# Shaping a helical minibinder against a DUF6916 protein

The target was a DUF6916 domain-containing protein from Rhodobacterales, and the sequence used may be just one domain of it. Its site was a face of strands bordered by loops.

Target: MDQDFTISDFQPQLKSPFSLVLGEEELALDLVEVTPKGQGARDGGAFALLWEGPLDPILDQGVYAMKSKALGQFEVFIVPVGQVDDVTQYEAVFT

Starting binder, 89 residues: SEEERREEKRRQLEKMVEQLLYIYVRRGYSKEELKELLKVQAKRLFEEGRRFKDLLSEEEIKEIIKEVFREFFKDYEDIDVEEIFENIQ

Predicted structure:
């Protein structure tokens, strides 16, 4: 489910493109926020990630395969947390 | 072993529930909104947990989810975990 990521793995990827692998299709997401969330059990502390994607489709919460050029492919549990203007926002937390 | 696979699925379910609760509690819902959201999410989590039915019984799935709720909300006076789960199979 989780990998041994730290906040430092994601901070350089701010504003970088990610994609979700949805069968034979991909959905582009942009990483727009990386936020520390205290110490938690994770080495380097807990953190939250916020992505923006298109208004349609809206993905249900769930575990998805996500990839980026720098980090390769990994699984992440994301939750749609709102829509603003022209984007859908999704959040993941690494605790 | 089969016991190792069961424990792995238990931990996967526990982590998923914990991450979802972490996200929703921070979104600034009123107490009443949060209670209703949690009832909906408990039911969704139970249904999602059924994908592990080859290794975990439905009763085990329900109890795993409830225990994560209990631990997560142990210091929340206004959240009654038994009430949240009272209408779940």
């Amino acid at each position: 489910m989780d990998q041994d990521f730290t906040i430092s793995d994601f901070q350089p990827q701010l504003k970088s493109p990610f994609s979700l692998v949805l069968g034979e299709e991909e959905l582009a997401l942009d990483l727009v926020e990386v936020t520390p969330k205290g110490q938690g059990a994770r080495d380097g502390g807990a953190f939250a990630l916020l992505w923006e994607g298109p208004l349609d489709p809206i993905l249900d919460q769930g575990v998805y395969a996500m990839k980026s050029k720098a980090l390769g492919q990994f699984e992440v549990f994301i939750v749609p947390v709102g829509q603003v203007d022209d984007v859908t926002q999704y959040e993941a937390v690494f605790t | 072993s089969e016991e190792e696979r069961r424990e792995e699925k238990r931990r996967q379910l526990e982590k998923m529930v914990e991450q979802l609760l972490y996200i929703y509690v921070r979104r600034g819902y009123s107490k009443e909104e949060l209670k209703e959201l949690l009832k909906v999410q408990a039911k969704r989590l139970f249904e999602e947990g059924r994908r592990f039915k080859d290794l975990l019984s439905e009763e085990e799935i329900k109890e795993i989810i409830k225990e994560v709720f209990r631990e997560f909300f142990k210091d929340y006076e206004d959240i009654d975990v038994e009430e949240i789960f009272e209408n779940i199979q």

The target's strands contributed Lys37, Leu50, Val63, Phe77, Val79, Pro80, Val81, Gln89, Glu91, Ala92 and Val93, and its loops added Asp60, Gln61 and Thr95. Every structure and every verdict on binding here was predicted, with no experiment behind it. Each step edited the running best, initially the starting binder, which could not be placed reliably on the target.

## Helix 1 and the strand face

Step 1 was p.Arg26Ser in helix 1, where the arginine's contacts were unknown for want of a reliable pose. The variant came out ahead in the prediction and became the running best. Ser26 made no lasting target contact, so the benefit may have come from removing a long, charged side chain.

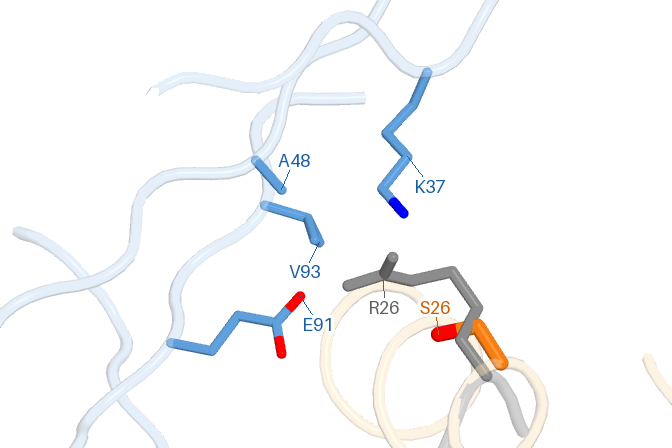
Binder p.Arg26Ser with target Lys37, Glu91 and Val93, showing the old side chain in gray, the new in orange and target residues in blue. Throughout, dashed lines are the polar contacts of just the one model drawn; the text follows the consensus of the predictions, so the two can differ.

Step 2, p.Glu8Trp, replaced a helix 1 glutamate that had no regular target partner. It ranked lower and was dropped. The pose became uncertain, leaving no contacts to explain why.

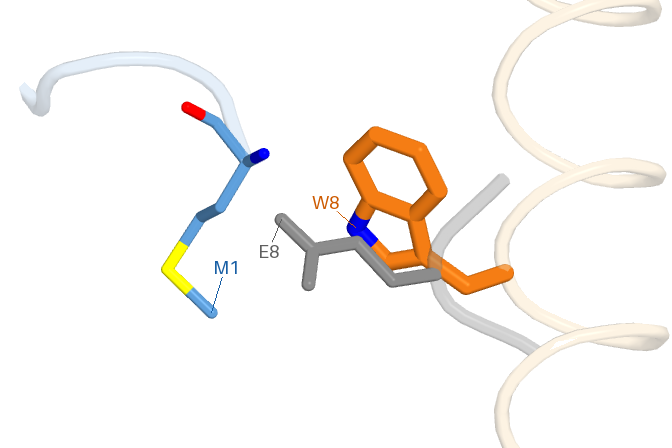
Binder p.Glu8Trp with target Met1.

## Around the target's Asp60–Gln61 loop

In step 3, p.Glu48Asn changed a helix 2 residue that lay against target Gln61 and hydrogen-bonded to it. Computed binding went up, and the edit was kept. Asn48 only grazed target Gln61, Gly62 and Phe77. Elsewhere, binder Met16 reached target Val63, and binder Lys15 formed a salt bridge with target Asp2 while nearing the like-charged target Arg42. A shorter, neutral side chain perhaps let the helices settle better.

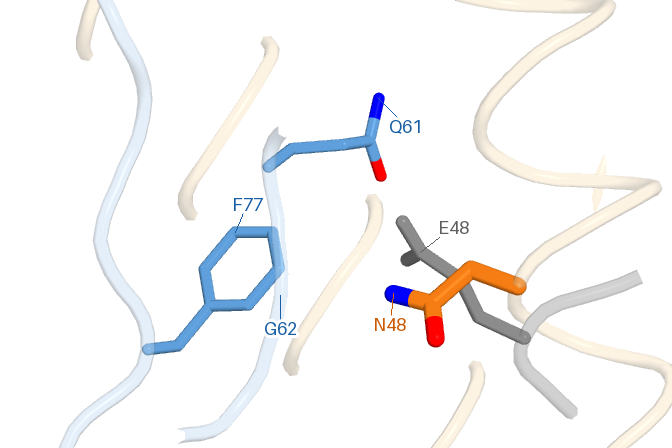
Binder p.Glu48Asn with target Gln61, Gly62 and Phe77.

Step 4 combined p.Tyr22Ile/p.Arg44Lys. Tyr22 in helix 1 had rested on target Lys37 and Val93, while Arg44 in helix 2 lay along target Asp60 and Gln61, salt-bridging the aspartate. The pair outperformed the running best in silico and was carried forward. Ile22 retained only Val93, a natural partner for an aliphatic side chain, and Lys44 preserved the arginine's contacts. Neither edit could be credited alone.

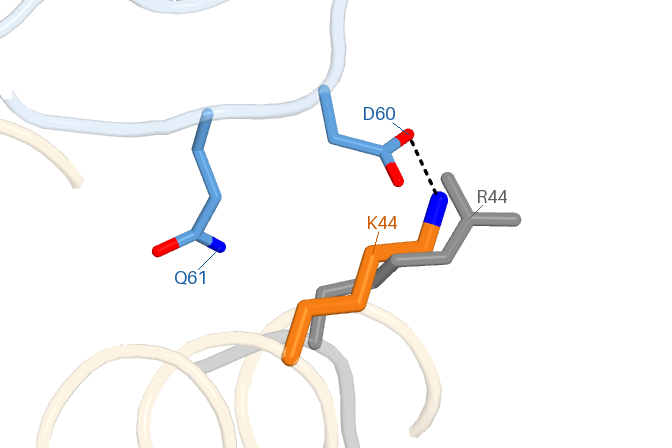
Binder p.Arg44Lys with target Asp60 and Gln61.

## Across the binder's helices and loops

Step 5 was p.Gln19Arg/p.Arg27Met/p.Leu45Ile/p.Arg51Lys. Gln19 had touched target Phe77 and Val93, hydrogen-bonding to the latter's backbone, and Arg27 had met target Val81 and salt-bridged Glu91. In helix 2, Leu45 leaned on target Gln61 and Arg51 brushed Val63. The variant fell far behind in the prediction and was discarded. No dependable pose remained. Removing the salt bridge was one plausible cause among several.

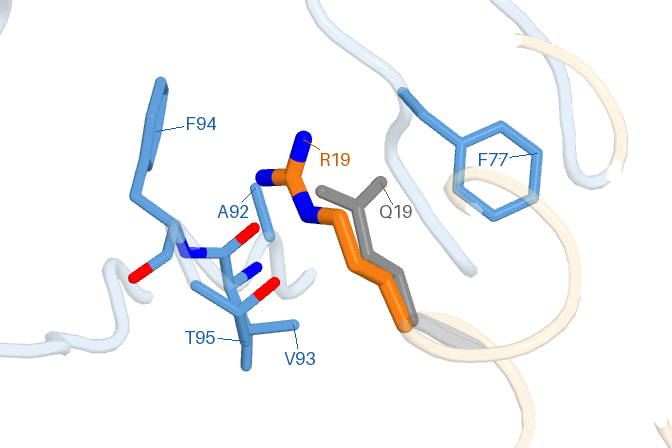
Binder p.Gln19Arg overlaid on the earlier design's pose, with target Phe77, Val93 and Thr95.

Step 6, p.Glu77Pro, altered a binder loop residue that did not engage the target. The ranking hardly moved, and the running best stayed. Proline made no contact either, and the loop apparently tolerated its rigidity.

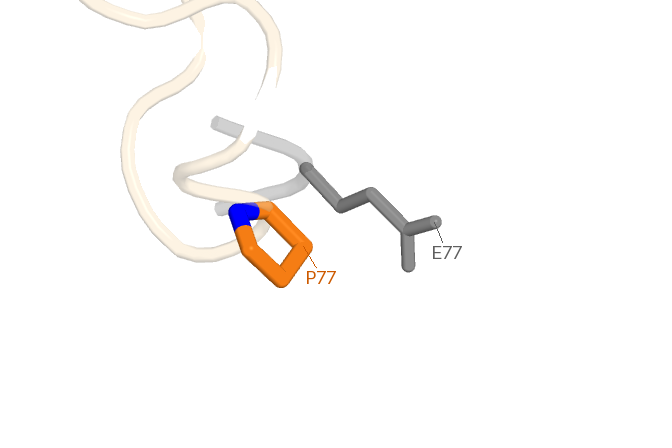
Binder p.Glu77Pro, with no target residue close enough to draw.

In step 7, p.Lys15Ser removed a helix 1 lysine then hydrogen-bonded to target Thr95, including its backbone. Computed binding was about the same, and the edit was not adopted. Ser15 held no partner, and binder Gln19 lost its bond to the target Val93 backbone, suggesting that these polar links contributed little.

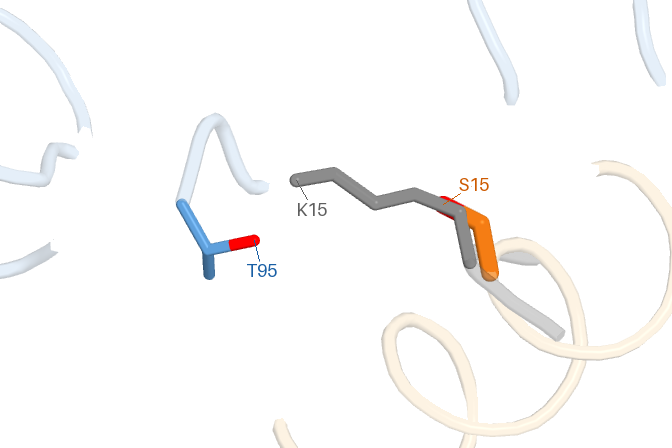
Binder p.Lys15Ser with target Thr95.

## Helix 2 against target Gln61

Step 8 put p.Leu45His where leucine had leaned on target Gln61. It was predicted to bind far more weakly and was rejected. His45 hydrogen-bonded to Gln61, but binder Leu20 lost touch with that residue, binder Gln41 lost its backbone bond to it, and binder Tyr24 lost its bond to the target Pro80 backbone. Leucine's nonpolar shape probably seated the helices in a way the new bond could not replace.

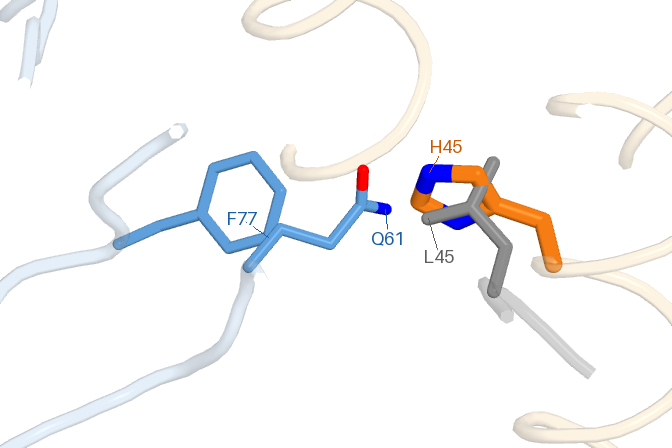
Binder p.Leu45His with target Gln61 and Phe77.

Step 9, p.Gln41Leu, replaced a helix 2 glutamine hydrogen-bonded to target Gln61, partly through backbone. Computed binding dropped sharply, so glutamine stayed. The binder could no longer be placed with confidence. Leucine has similar bulk but no amide, which pointed to a need for side-chain hydrogen bonding.

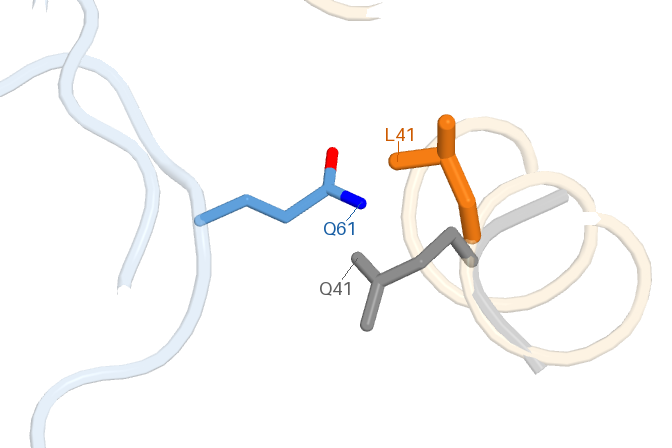
Binder p.Gln41Leu overlaid on the earlier design's pose, with target Gln61.

## The strand face and its margins

Step 10 brought p.Gln12Met/p.Gln19Ser/p.Lys31Leu/p.Leu37Ile. Of the old residues, only Gln19 had consistently met the target, at Phe77 and Val93. The result was roughly level, and the running best stood. Ser19 kept the Val93 contact and backbone bond but not Phe77, Met12 reached target Met1, and Leu31 and Ile37 in helix 2 found no partner. Binder Leu20 lost target Gln61 and Val79, so gains and losses may have cancelled.

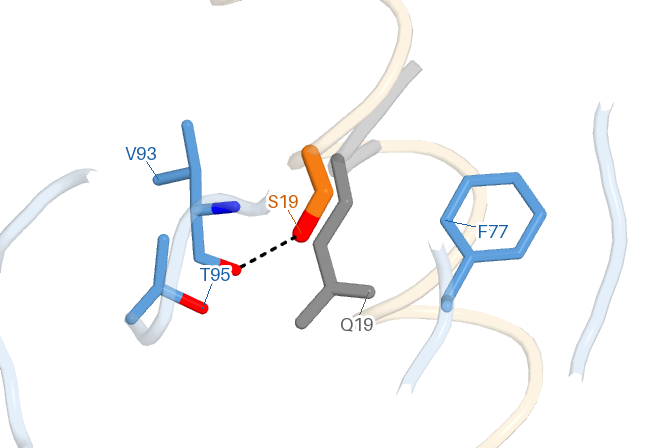
Binder p.Gln19Ser with target Phe77, Val93 and Thr95.

Step 11, p.Ile22Val/p.Leu45Asn, changed the residues resting on target Val93 and Gln61, respectively. It underperformed in silico and was set aside. Val22 still met Val93, Asn45 hydrogen-bonded to Gln61, and binder Tyr29 gained a bond to the target Val81 backbone. As with histidine, trading leucine's packing for a polar bond may have hurt, though the valine could have shared the blame.

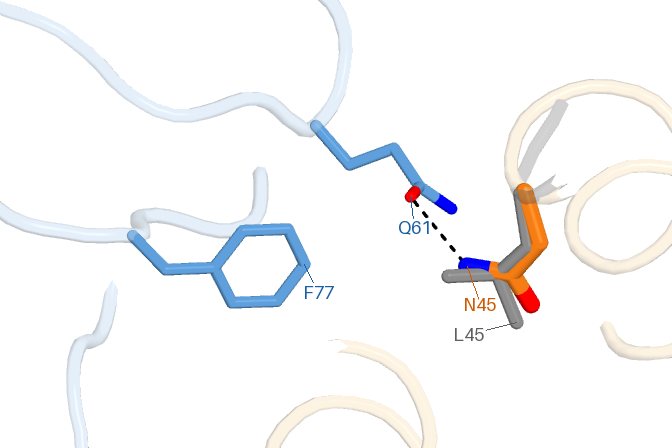
Binder p.Leu45Asn with target Gln61 and Phe77.

Step 12 was p.Ile23Arg/p.Arg51Asn. Ile23 in helix 1 had nestled among target Val79, Glu91, Ala92 and Val93, whereas Arg51 only skimmed target Val63. The variant ranked far lower and was abandoned. Its pose was unreliable. Forcing a long, charged side chain into a largely nonpolar patch seemed the likelier cause, but was not tested alone.

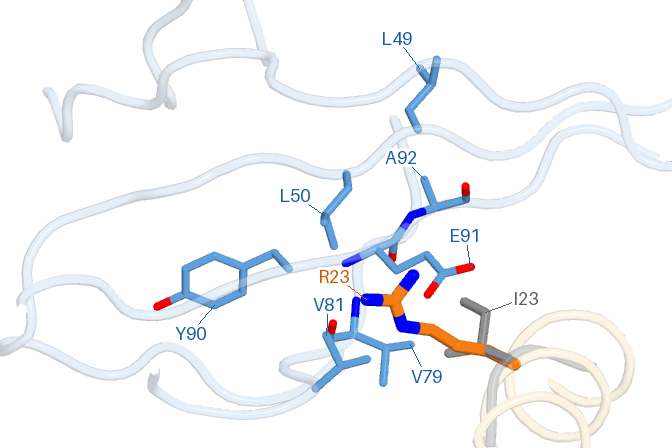
Binder p.Ile23Arg overlaid on the earlier design's pose, with target Leu50, Val79, Glu91 and Ala92.

Step 13 made p.Lys15Asp/p.Glu18Leu/p.Leu37Ile/p.Phe52Glu across helices 1 and 2. Lys15 had bonded to target Thr95, and the others had no persistent target contact. This design was predicted to bind more tightly and became the running best. None of the new residues engaged the target. Binder Gln19 even lost target Phe77 and its Val93 backbone bond, and binder Leu20 lost target Gln61. The contacts did not explain the gain.

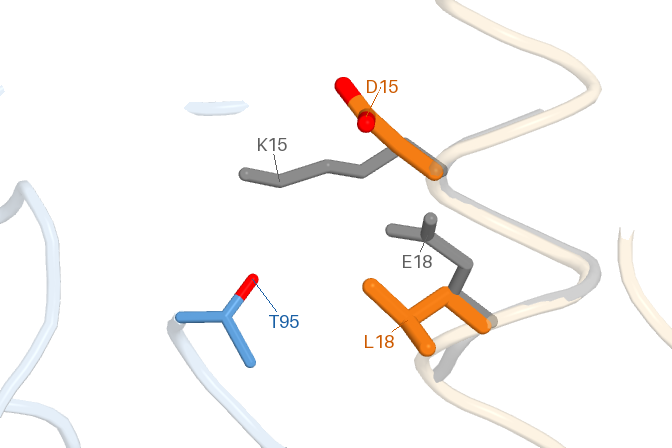
Binder p.Lys15Asp/p.Glu18Leu with target Thr95.

## From target Pro80 to Gln61

Step 14 was p.Met16Leu/p.Gln19Leu/p.Tyr24Asp/p.Leu45Phe. Met16, Gln19 and Leu45 had touched target Phe77, Val93 and Gln61, respectively, while Tyr24 in helix 1 covered target Val79 and bonded to the Pro80 backbone. The variant came out far behind in the prediction and was not kept. No trustworthy pose emerged. Placing a carboxylate beside nonpolar Val79 was a reasonable suspect, though any of the edits could have contributed.

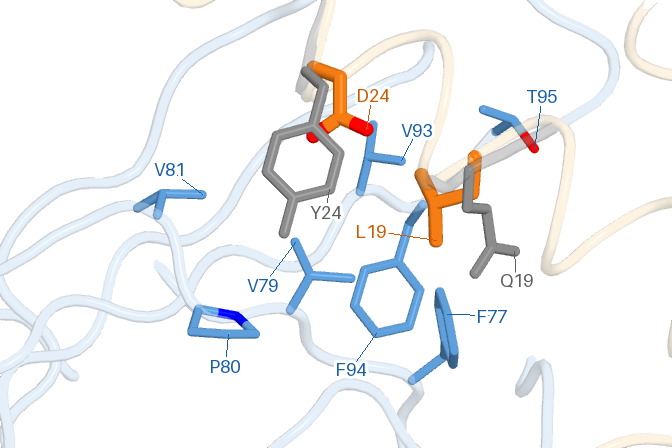
Binder p.Gln19Leu/p.Tyr24Asp overlaid on the earlier design's pose, with target Phe77, Val79, Pro80 and Val93.

Step 15, p.Tyr24Phe, removed just the hydroxyl from the residue that met target Val79 and Pro80. Computed binding went down, and tyrosine was retained. Phe24 touched target Val79 and Val81, and binder Ser26 bonded to target Lys37, but the Pro80 bond was gone. Binder Leu20 also lost Val79, and binder Gln41 lost its backbone bond to target Gln61. The hydroxyl probably helped hold the binder in register.

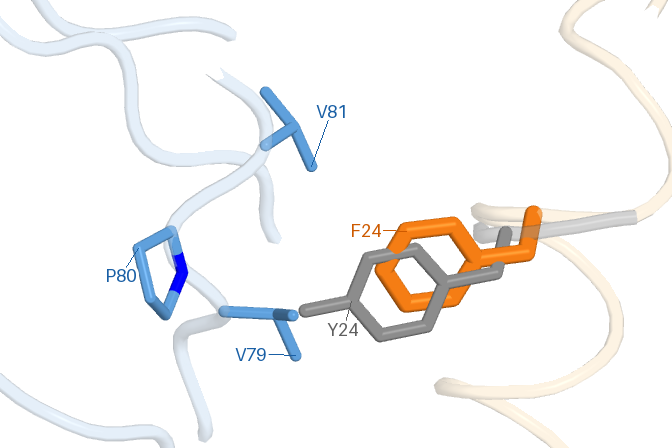
Binder p.Tyr24Phe with target Val79, Pro80 and Val81.

In step 16, p.Gln41Asp replaced the glutamine bonded to target Gln61. It ranked much lower and was dropped. Asp41 still hydrogen-bonded to Gln61, but the backbone bond disappeared, as did binder Lys44's contact with that residue. Binder Gln19 shifted from target Val93 to Phe77. Taken with the leucine result, this suggested that glutamine's reach and neutral amide mattered more than polarity alone.

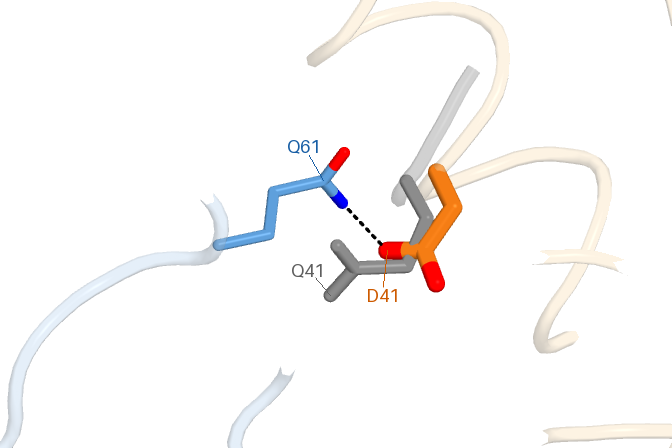
Binder p.Gln41Asp with target Gln61.

Step 17 joined p.Tyr24Phe/p.Gln41Asp, changing the partners of target Pro80 and Gln61 together. The pair underperformed in silico, though less severely than Asp41 alone, and was rejected. Phe24 kept target Val79 and Asp41 bonded to Gln61, but both backbone bonds were missing and binder Leu20 left Val79. Those losses fitted the decline without explaining why it was milder.

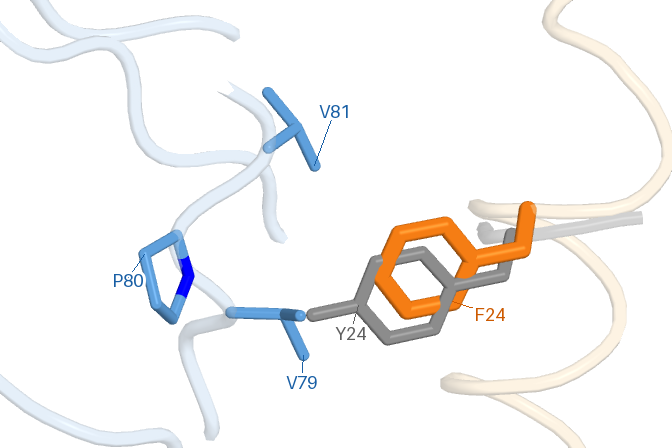
Binder p.Tyr24Phe with target Val79, Pro80 and Val81.

## A binder loop and the central contacts

Step 18, p.Asp54Pro, changed a loop residue with no sustained target contact. Predicted binding fell steeply, and the edit was discarded. Pro54 found no partner either, yet binder Gln19 lost target Val93 and binder Leu20 lost target Val79. Proline may have distorted this loop and displaced the helices.

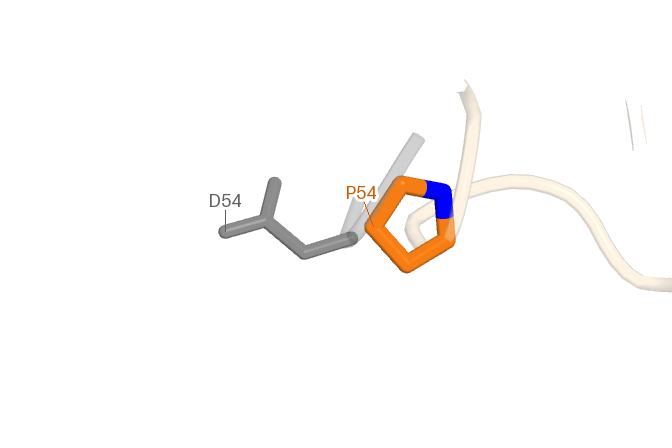
Binder p.Asp54Pro, with no target residue close enough to draw.

Step 19 was p.Leu20Gln/p.Ile22Met/p.Tyr24His/p.Gln41Leu. Leu20 had lain on target Phe77 and Val79, Ile22 on Val93, and Tyr24 on Val79 with its bond to Pro80, while Gln41 held target Gln61. The variant ranked far lower and was not carried forward. Its placement was uncertain. Leu41 had already been damaging alone, and a polar residue at binder position 20 may have added to the cost.

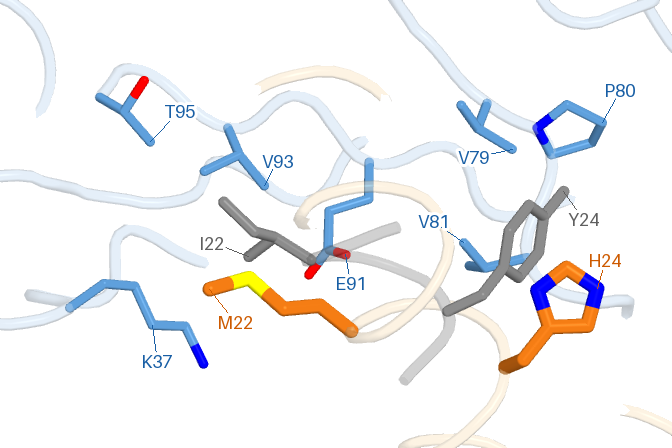
Binder p.Ile22Met/p.Tyr24His overlaid on the earlier design's pose, with target Val79, Pro80 and Val93.

## The interface as a whole

The overall best came from step 13 and carried p.Lys15Asp/p.Glu18Leu/p.Tyr22Ile/p.Arg26Ser/p.Leu37Ile/p.Arg44Lys/p.Glu48Asn/p.Phe52Glu. It ranked far above the start, with a confidently predicted interface.

Final binder: SEEERREEKRRQLEDMVLQLLIIYVSRGYSKEELKEILKVQAKKLFENGRREKDLLSEEEIKEIIKEVFREFFKDYEDIDVEEIFENIQ

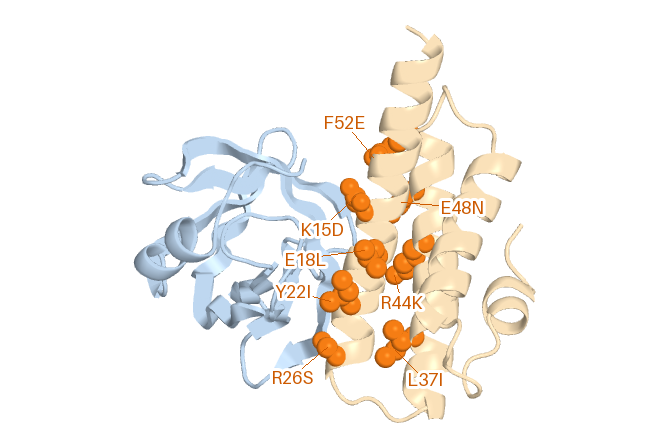
The final complex, with the target pale blue, the binder pale orange and side chains that differ from the start as orange spheres.

Across the target's strands, the predictions favored a largely nonpolar helix 1 face: binder Met16 and Leu20 on target Phe77, and binder Leu20, Ile22 and Ile23 over target Val79, Ala92 and Val93. Binder Gln19 also touched Val93, but its hydrogen bond appeared dispensable. Position 24 did best with tyrosine, whose ring covered target Val79 while it bonded to the Pro80 backbone. At the target's loop, the predictions favored binder Gln41 for hydrogen bonding to Gln61 and binder Leu45 for packing against it. Positive side chains at binder positions 27 and 44 paired with target Glu91 and Asp60, though neither salt bridge was tested alone.

The predictions also favored small, neutral residues at binder positions 26 and 48. They argued against polar replacements for Leu45, leucine or aspartate at 41, loss of the Tyr24 hydroxyl, tryptophan at 8, proline at 54 and, less certainly, charge at 23.